# Tuning an antibody interface against ChrR

The target is the bacterial anti-ECF sigma factor ChrR: MTEIVWKRLEDVTPQYVTEGISVCLLWQGKSNSQAMVVEIAPGAKWNGIDSHDDNSEEIFVISGIFNDGLRDYPAGTFIHHPIGSSHIPQSMTGCKLFIFYPAKLSK

Our starting design is an antibody Fv: VH: QVQLVQSGAEVKKPGASVKVSCKASGYTFTAFEIHWVRQAPGQGLEWIGYISPYNGNTYYNQKFKNRVTMTRDTSTSTAYMELSRLRSEDTAVYYCARFVENPFRREFRFNIWGQGTTLTVSS VL: DIQMTQSPSSLSASVGDRVTITCKASQSLQKDGFIFLNWYQQKPGKAPKLLIYAASILQSGVPSRFSGSGSGTDFTLTISPVQAEDFATYYCQQVLSKPYTFGAGTKLELK

The two are predicted to dock like this:
């Protein structure tokens, strides 16, 4: 049985990926789907390659300016990162992102 | 299809060097790190290090410090691992593997492996 | 370096059995709700194949008879029911800190 799940961001303890980048998991769905808020501090940058083999990455910029290594995206921007793509998430200004990972593809 | 194809078996004497190749196909070579793992006969798996094909950055397991060099050629979508000053204990199968990394989901895994390259070091 | 201890080193099973393999890390592989533990299958003469990542998430294309569980330092891989193609060696791997390390392996043999 599936229940309505709701969560206030302020009630979620941030989990730091690295200095300056944090994740608040909001929802864990079936087939490895997830919803989260990511916060990138001013000047922070992932020191690796964010890569996707099974899930696309659906991003909405809540505040600030997000850069994926290709261009700047101001608040209010939606970004679709397709399966097989890779990026270097960063922000000069700091930013807050909503990210949804849809369910894994089945064949 | 996504695959990693490695160079053939090598037989070397102690003190020599070996260079193993790993050719990627079916995906964007620069989008994923290539890691190297070896397996001595009858033994488990041992991580050697990685290279980013995007920028050439490397990180080596300290155990192999000063004996391993990893490079890549983006024009041929090929990664290389060179191991020098070979010893008999370097006899192993050497694998390359594609690393999938999602920092926000904190998911890290080797999802595609090469077929392996057998190295025999004997006097 | 994080040491990974697997048990048993080998076991025998029949097709249809339930098999449990354990893996213990020298320090917690759980950080901020994320778990940095993978499982691989390796058949003789072949490269390892990813089965499970993040302790419990099934890689695409892996049969649902494989499942993983655990937290902190203690993890299990369960195969139920065992099939003929499952006779192989199984490795756990930590990806929390470099150097990434593997368990010594558990060989599953046909009884």
């Amino acid at each position: 049985m599936t229940e309505i799940v709701w969560k206030r961001l302020e009630d979620v303890t941030p989990q730091y990926v690295t200095e300056g980048i944090s994740v608040c998991l909001l929802w864990q769905g079936k087939s490895n789907s997830q919803a989260m808020v990511v916060e990138i501090a001013p000047g922070a940058k992932w020191n690796g390659i964010d890569s996707h083999d099974d899930n696309s990455e659906e991003i909405f910029v809540i505040s600030g300016i997000f850069n994926d290594g290709l261009r700047d995206y101001p608040a209010g921007t939606f970004i679709h990162h397709p399966i097989g793509s890779s990026h270097i998430p960063q922000s000069m200004t700091g930013c807050k992102l909503f990210i949804f990972y849809p369910a894994k593809l089945s064949k | 299809q996504v695959q990693l194809v490695q160079s053939g078996a090598e037989v070397k004497k102690p003190g020599a060097s070996v260079k193993v190749s790993c050719k990627a196909s079916g995906y964007t070579f620069t989008a994923f790190e290539i890691h190297w793992v070896r397996q001595a006969p009858g033994q488990g798996l041992e991580w050697i290090g990685y290279i980013s094909p995007y920028n050439g950055n490397t990180y080596y397991n300290q155990k192999f410090k000063n004996r391993v060099t990893m490079t890549r050629d983006t024009s041929t979508s090929t990664a290389y691992m060179e191991l020098s000053r070979l010893r008999s204990e370097d006899t192993a199968v050497y694998y390359c593997a594609r690393f999938v990394e999602n920092p926000f989901r904190r998911e890290f895994r080797f999802n595609i492996w090469g077929q392996g390259t057998t190295l025999t070091v004997s006097s | 370096d994080i040491q990974m201890t697997q048990s048993p080193s080998s076991l025998s099973a029949s097709v249809g059995d339930r098999v449990t393999i354990t893996c213990k890390a020298s320090q917690s592989l759980q950080k901020d709700g994320f778990i940095f533990l993978n499982w691989y299958q390796q058949k003789p003469g072949k490269a390892p194949k990813l089965l499970i990542y993040a302790a419990s998430i099934l890689q695409s294309g892996v049969p649902s008879r494989f499942s993983g569980s655990g937290s902190g330092t203690d993890f299990t891989l369960t195969i139920s029911p065992v099939q003929a193609e499952d006779f192989a060696t199984y490795y756990c791997q930590q990806v929390l800190s470099k150097p990434y390390t593997f368990g010594a392996g558990t060989k599953l043999e046909l009884k």

The structures and the direction of every binding change are computed, with no measurement to confirm them. Numbering is sequential along each chain. Binder residues are labelled heavy or light, and unlabelled residues belong to the target.

CDR-H3 makes most of the contacts. Heavy F104 sits in a hydrophobic pocket of I21, V23, V38, P89 and I99, heavy E101 pairs backbone to backbone with S51, and heavy R109 forms salt bridges with D53 and D54. On the flanks, CDR-L1 rests on Q15, while CDR-L2 meets N32 and D54. The best design so far serves as the parent sequence for the next.

## Design 1

We combine heavy A31W/F32N/F104M with light D32L. In CDR-H1, heavy A31 grazes I49 and S86 and heavy F32 rests on S51; heavy F104 fills the pocket, and light D32 touches Q15. Should the binder carry these mutations, its predicted affinity falls.

The tryptophan lies against I49 and S86 and the asparagine hydrogen-bonds to S51, but the methionine misses I99, and heavy E101 loses hydrogen bonds. Poorer pocket filling or crowding by the tryptophan could be responsible.

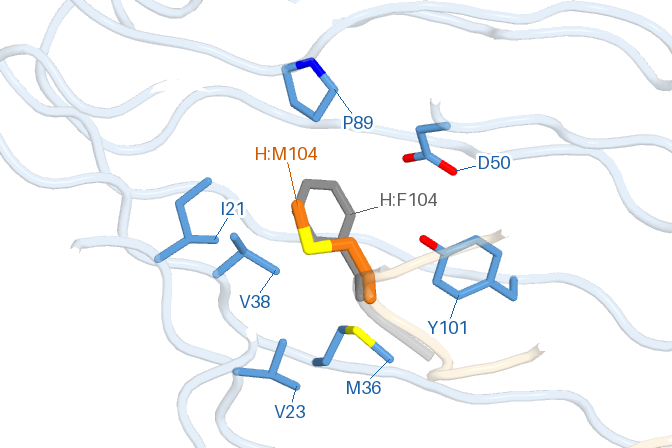
Heavy F104M near I21, V23, V38 and P89, with the old side chain gray, the new one orange and target residues blue. Throughout, dashed lines are the polar contacts of just the one model drawn; a bond that most other predictions lack is treated as absent in the text.

## Design 2

Heavy S52G/P103G replaces a CDR-H2 serine brushing I49 and a CDR-H3 proline lying against W46 and D50. For this variant, we'd expect weaker binding than the parent sequence's.

Heavy G103 gains a backbone hydrogen bond to D50 but gives up the proline's packing, and heavy Y54 leaves I88. The glycines may also loosen their loops.

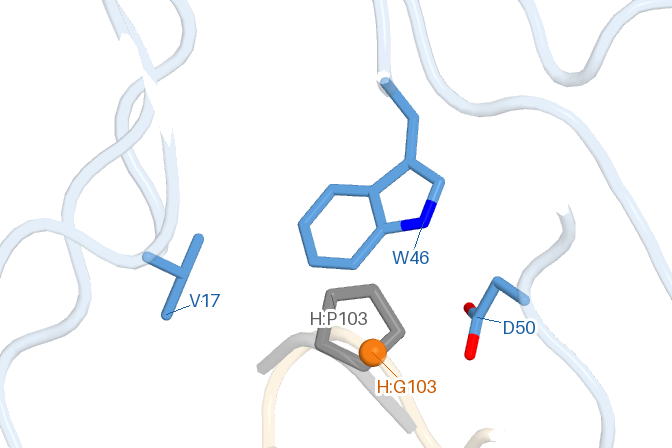
Heavy P103G beside V17, W46 and D50.

## Design 3

Heavy A31W, at the alanine skimming S86, comes with light Y53T, at a framework tyrosine hydrogen-bonded to N32. The pair is predicted to decrease affinity sharply.

Heavy W31 meets S86 through both side chain and backbone, while light T53 makes no lasting contact. Threonine is probably too short to replace tyrosine, though the tryptophan may share the blame.

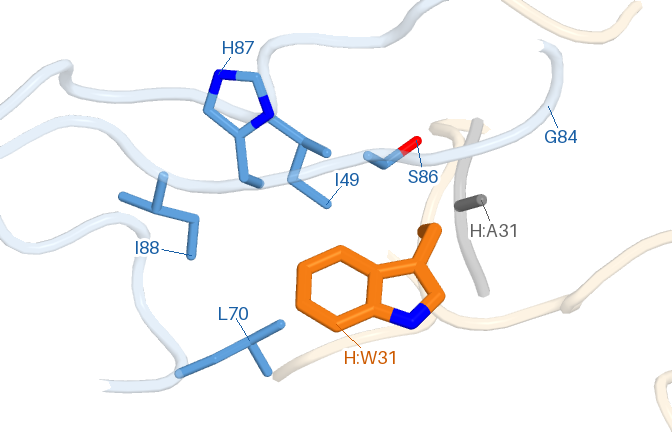
Heavy A31W near I49, G84 and S86.

## Design 4

Next is heavy E101R/N102D/N111S with light D32Y. Heavy E101 hydrogen-bonds to W46, heavy N102 grazes D50 and H52, heavy N111 bonds to D53, and light D32 touches Q15. Compared with the parent sequence, these produce looser modelled binding.

Heavy R101 keeps the S51 pairing without the W46 bond, heavy S111 scarcely reaches D53, and light Y32 shifts to Y16. Heavy D102 bonds to H52 but sits close to D50, so charge repulsion is a plausible cost.

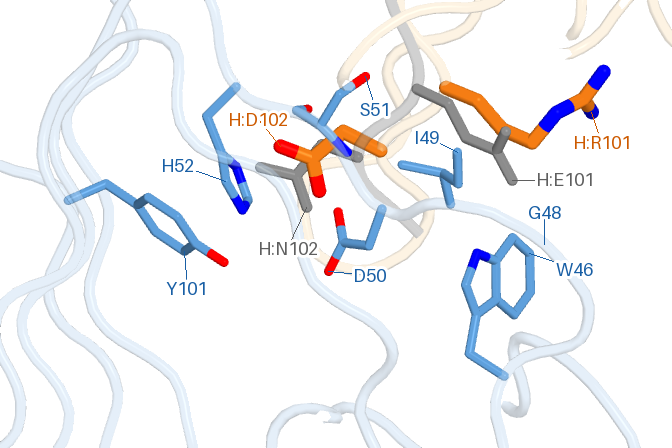
Heavy E101R/N102D with W46, D50, S51 and H52.

## Design 5

Heavy S52Y/N111E changes the serine near I49 and the asparagine bonded to D53. The expected effect on affinity is strongly detrimental.

The complex cannot be modelled reliably, so there are no new contacts to read. A carboxylate beside D53 could be repelled, and the tyrosine may not fit.

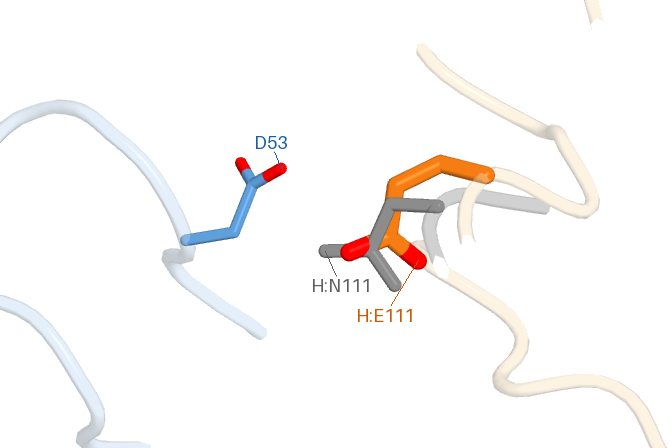
Heavy N111E and target D53.

## Design 6

Heavy F104L/R105F alters the pocket residue and the adjoining arginine, which hydrogen-bonds to N32 and Q34 and lies along Y101. Predicted affinity goes down steeply.

The binder's placement is again uncertain. Leucine may underfill the pocket, or a rigid ring may sit badly next door; we cannot separate the two.

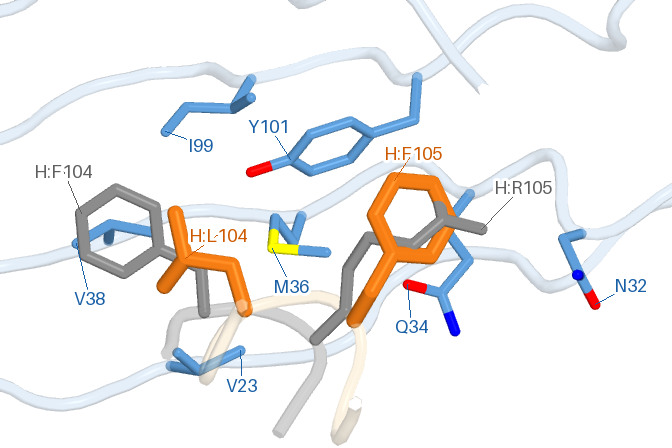
Heavy F104L/R105F with V23, Q34, V38, I99 and Y101.

## Design 7

Heavy E101R, at the glutamate bonded to W46, is paired with light I57Y, at a CDR-L2 isoleucine against N32. Should the binder carry both, its affinity is expected to fall.

The tyrosine keeps the N32 contact, and the arginine keeps the S51 pairing while dropping the W46 bond. That corner may suit a hydrogen-bond acceptor better than a long cation.

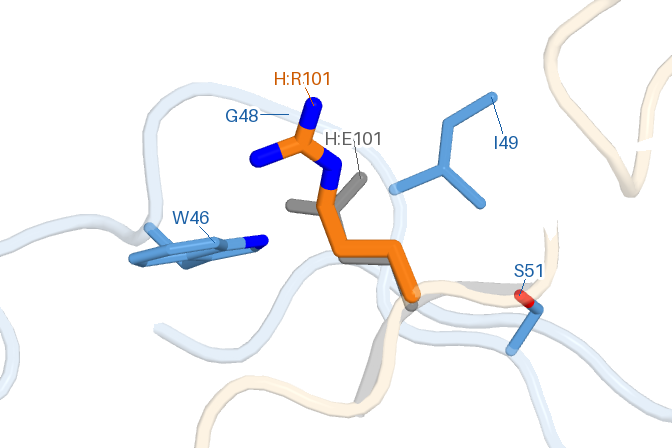
Heavy E101R beside W46, G48, I49 and S51.

## Design 8

Heavy A31G removes the methyl group near S86, and light L29V shortens a CDR-L1 residue with no stable target contact. We'd expect this variant to bind more strongly, and it becomes the parent sequence.

Heavy G31 makes a backbone hydrogen bond to S86, heavy E101 settles against I49, and light Y53 switches from N32 to D54. Tryptophan also made that S86 bond in design 3, so glycine's advantage may be making it without bulk. Light V29 stays off the target but could act indirectly.

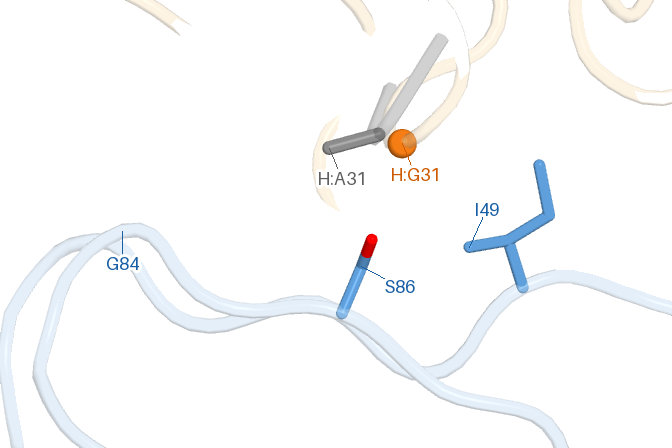
Heavy A31G next to I49, G84 and S86.

## Design 9

Heavy F104Y/R106K adds a hydroxyl to the pocket ring and replaces an arginine that now only skims Y16 and V17. Together they leave computed affinity about the same, so the parent sequence stays.

The tyrosine keeps all the pocket contacts, and the lysine lies on V17 and bonds to its backbone. The pocket seems to accept either aromatic ring.

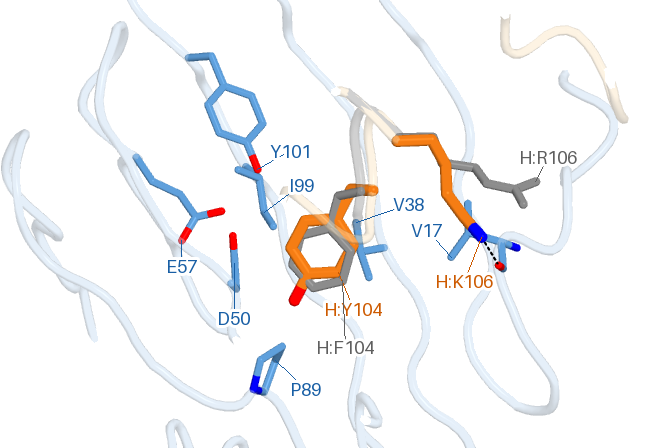
Heavy F104Y/R106K among V17, V38, E57, P89 and I99.

## Design 10

Heavy E101D/F104R shortens the glutamate touching W46, I49 and S51 and swaps the pocket phenylalanine for arginine. Against the parent sequence, this produces far looser predicted binding.

No dependable pose emerges. Burying a charge among hydrophobic side chains is the likeliest problem, although the aspartate may contribute.

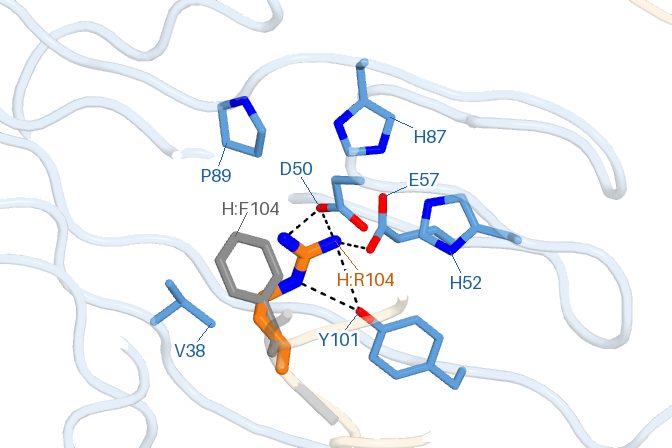
Heavy F104R with V38, D50, E57 and P89.

## Design 11

Heavy E101I/N111I puts isoleucines in place of the side chains hydrogen-bonded to W46 and D53. The modelled effect on affinity is severely detrimental.

The S51 pairing survives and heavy I111 leans on D53, but both side-chain bonds vanish, and D53 trades its salt bridge from heavy R109 to heavy R98. Branched, nonpolar residues probably match these polar sites poorly.

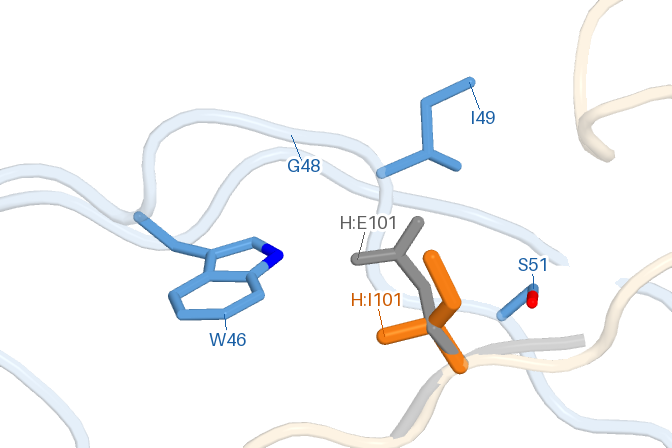
Heavy E101I near W46, I49 and S51.

## Design 12

Heavy N111S shortens the asparagine bonded to D53, while light G33D adds a side chain at a CDR-L1 position with no steady contact. Predicted affinity goes up, and both mutations carry forward.

Light D33 rests against Q15 and hydrogen-bonds to it, whereas heavy S111 only brushes D53. The new Q15 contact is the likelier source of the gain, and the asparagine's bond appears dispensable.

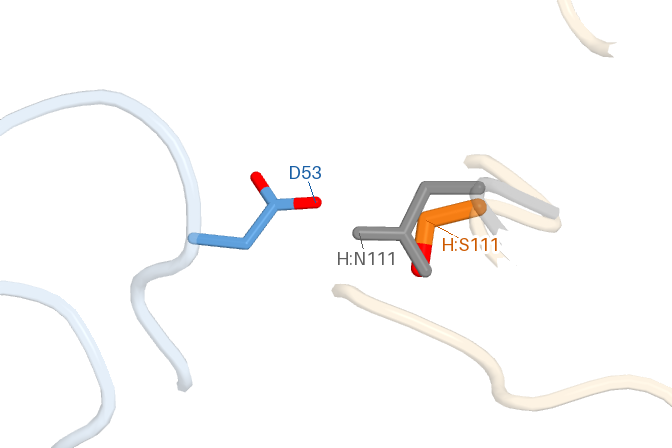
Heavy N111S beside D53.

## Design 13

Heavy R106Q neutralizes an arginine lying on V17, and light D33R reverses the charge facing Q15. Should the binder carry the pair, its computed affinity rises, giving a new parent sequence.

Heavy Q106 stays on V17. Light R33 preserves the Q15 interactions, as a neutral amide can partner either charge, and extends to L25. That extra reach may help.

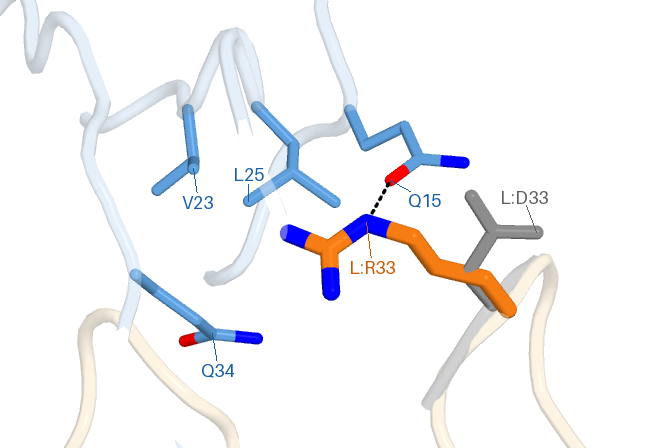
Light D33R with Q15, V23, L25 and Q34.

## Design 14

Heavy N102S/P103A/R105L comes with the reversion light R33D. Heavy N102 currently bonds to Y101, heavy P103 rests on W46 and D50, heavy R105 bonds to N32, Q34 and N55, and light R33 touches Q15 and L25. We'd expect stronger binding than the parent sequence's, so all four are kept.

Heavy A103 retains the packing that glycine lost and adds a backbone hydrogen bond to D50, plausibly through the NH that proline lacks. Heavy L105 still covers Q34 and Y101, heavy S102 releases Y101, and light D33 adds a backbone bond to Q15. Heavy E107 exchanges N32 for a salt bridge with K104. These gains apparently outweigh the lost bonds, though no single mutation can take the credit.

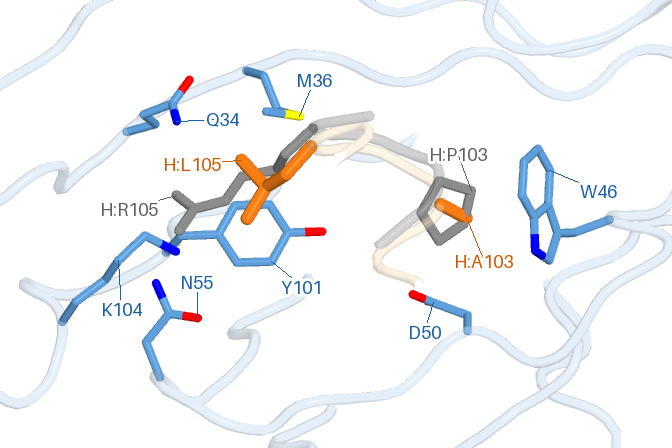
Heavy P103A/R105L among Q34, W46, D50 and Y101.

## Design 15

Heavy Y54I/E101S replaces the CDR-H2 tyrosine on I88 and the glutamate contacting W46, G48 and S51. The change is predicted to leave affinity essentially unaltered, and it is not adopted.

Heavy I54 merely grazes I49. Heavy S101 keeps the S51 pairing and bonds to the I49 backbone, while heavy G31 gains a bond to S51. The W46 bond therefore looks replaceable when other polar contacts compensate.

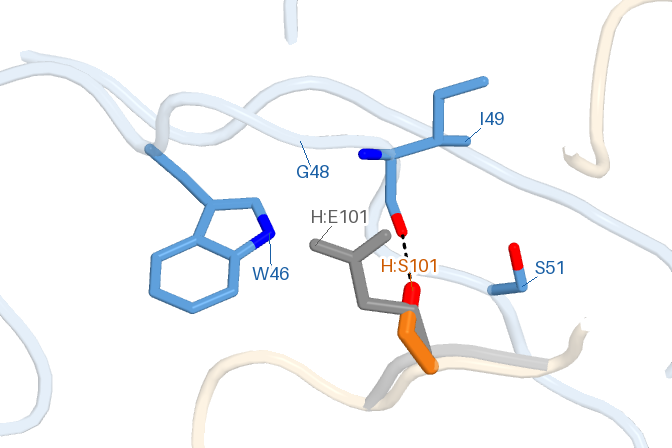
Heavy E101S alongside W46, G48, I49 and S51.

## Design 16

Here heavy R98I/Q106D/S111T joins light S60G. Heavy R98 forms a salt bridge with D53, heavy Q106 lies on V17, heavy S111 brushes D53, and light S60 touches L105 and bonds to the K107 backbone. Compared with the parent sequence, the set produces much looser predicted binding.

None of the replacements holds a stable contact, and heavy E101 loses its packing against W46. Releasing several anchors at once probably explains the drop.

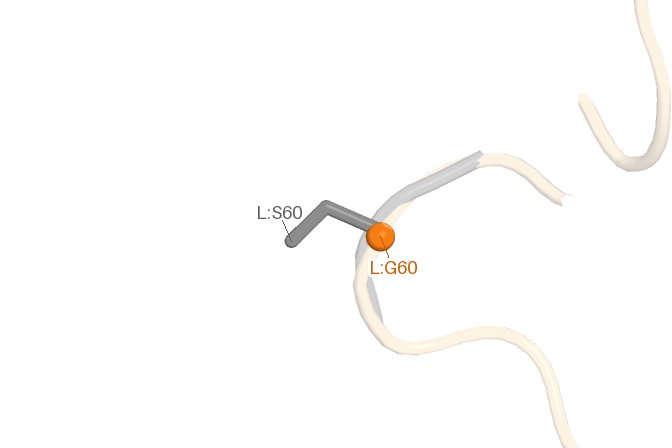
Light S60G, with the old binder laid onto the new pose and no target residue near enough to draw.

## What ChrR wants from a binder

Design 14 is the best overall, with a confidently modelled interface and far better predicted binding than the start. It carries heavy A31G/N102S/P103A/R105L/R106Q/N111S and light L29V/G33D.

Its sequence is: VH: QVQLVQSGAEVKKPGASVKVSCKASGYTFTGFEIHWVRQAPGQGLEWIGYISPYNGNTYYNQKFKNRVTMTRDTSTSTAYMELSRLRSEDTAVYYCARFVESAFLQEFRFSIWGQGTTLTVSS VL: DIQMTQSPSSLSASVGDRVTITCKASQSVQKDDFIFLNWYQQKPGKAPKLLIYAASILQSGVPSRFSGSGSGTDFTLTISPVQAEDFATYYCQQVLSKPYTFGAGTKLELK

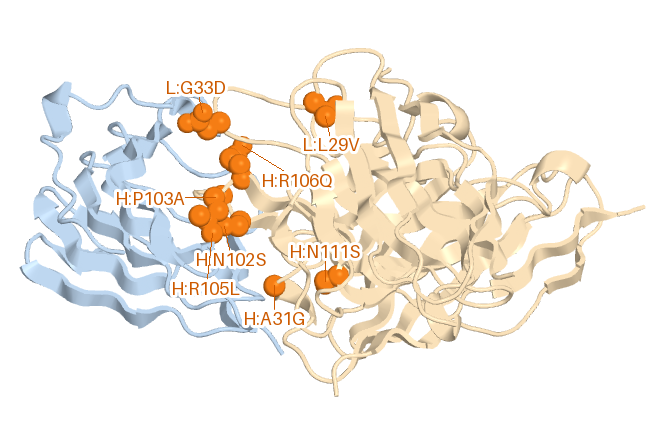
The final complex, with the target pale blue, the binder pale orange and side chains that differ from the start as orange spheres.

The predictions favor an aromatic ring at heavy 104 for the hydrophobic pocket, and glutamate or serine at heavy 101, where the backbone pairs with S51. Around these they favor small residues that let the backbone reach the target: glycine at heavy 31 for S86 and alanine at heavy 103 for D50. Heavy 105 and 106 provide packing and need no positive charge.

At the edges, the favored arrangement keeps heavy R98 and R109 against the acidic D53 and D54, heavy E107 against K104, a hydrogen-bonding side chain at light 33 for Q15, and the contacts of light Y53 and S60.

Because every design changes several residues, the cautions are inferences. The predictions disfavor a charged or nonaromatic residue in the pocket, acids beside D50 or D53, tryptophan at heavy 31, glycine at heavy 103, and arginine or isoleucine at heavy 101.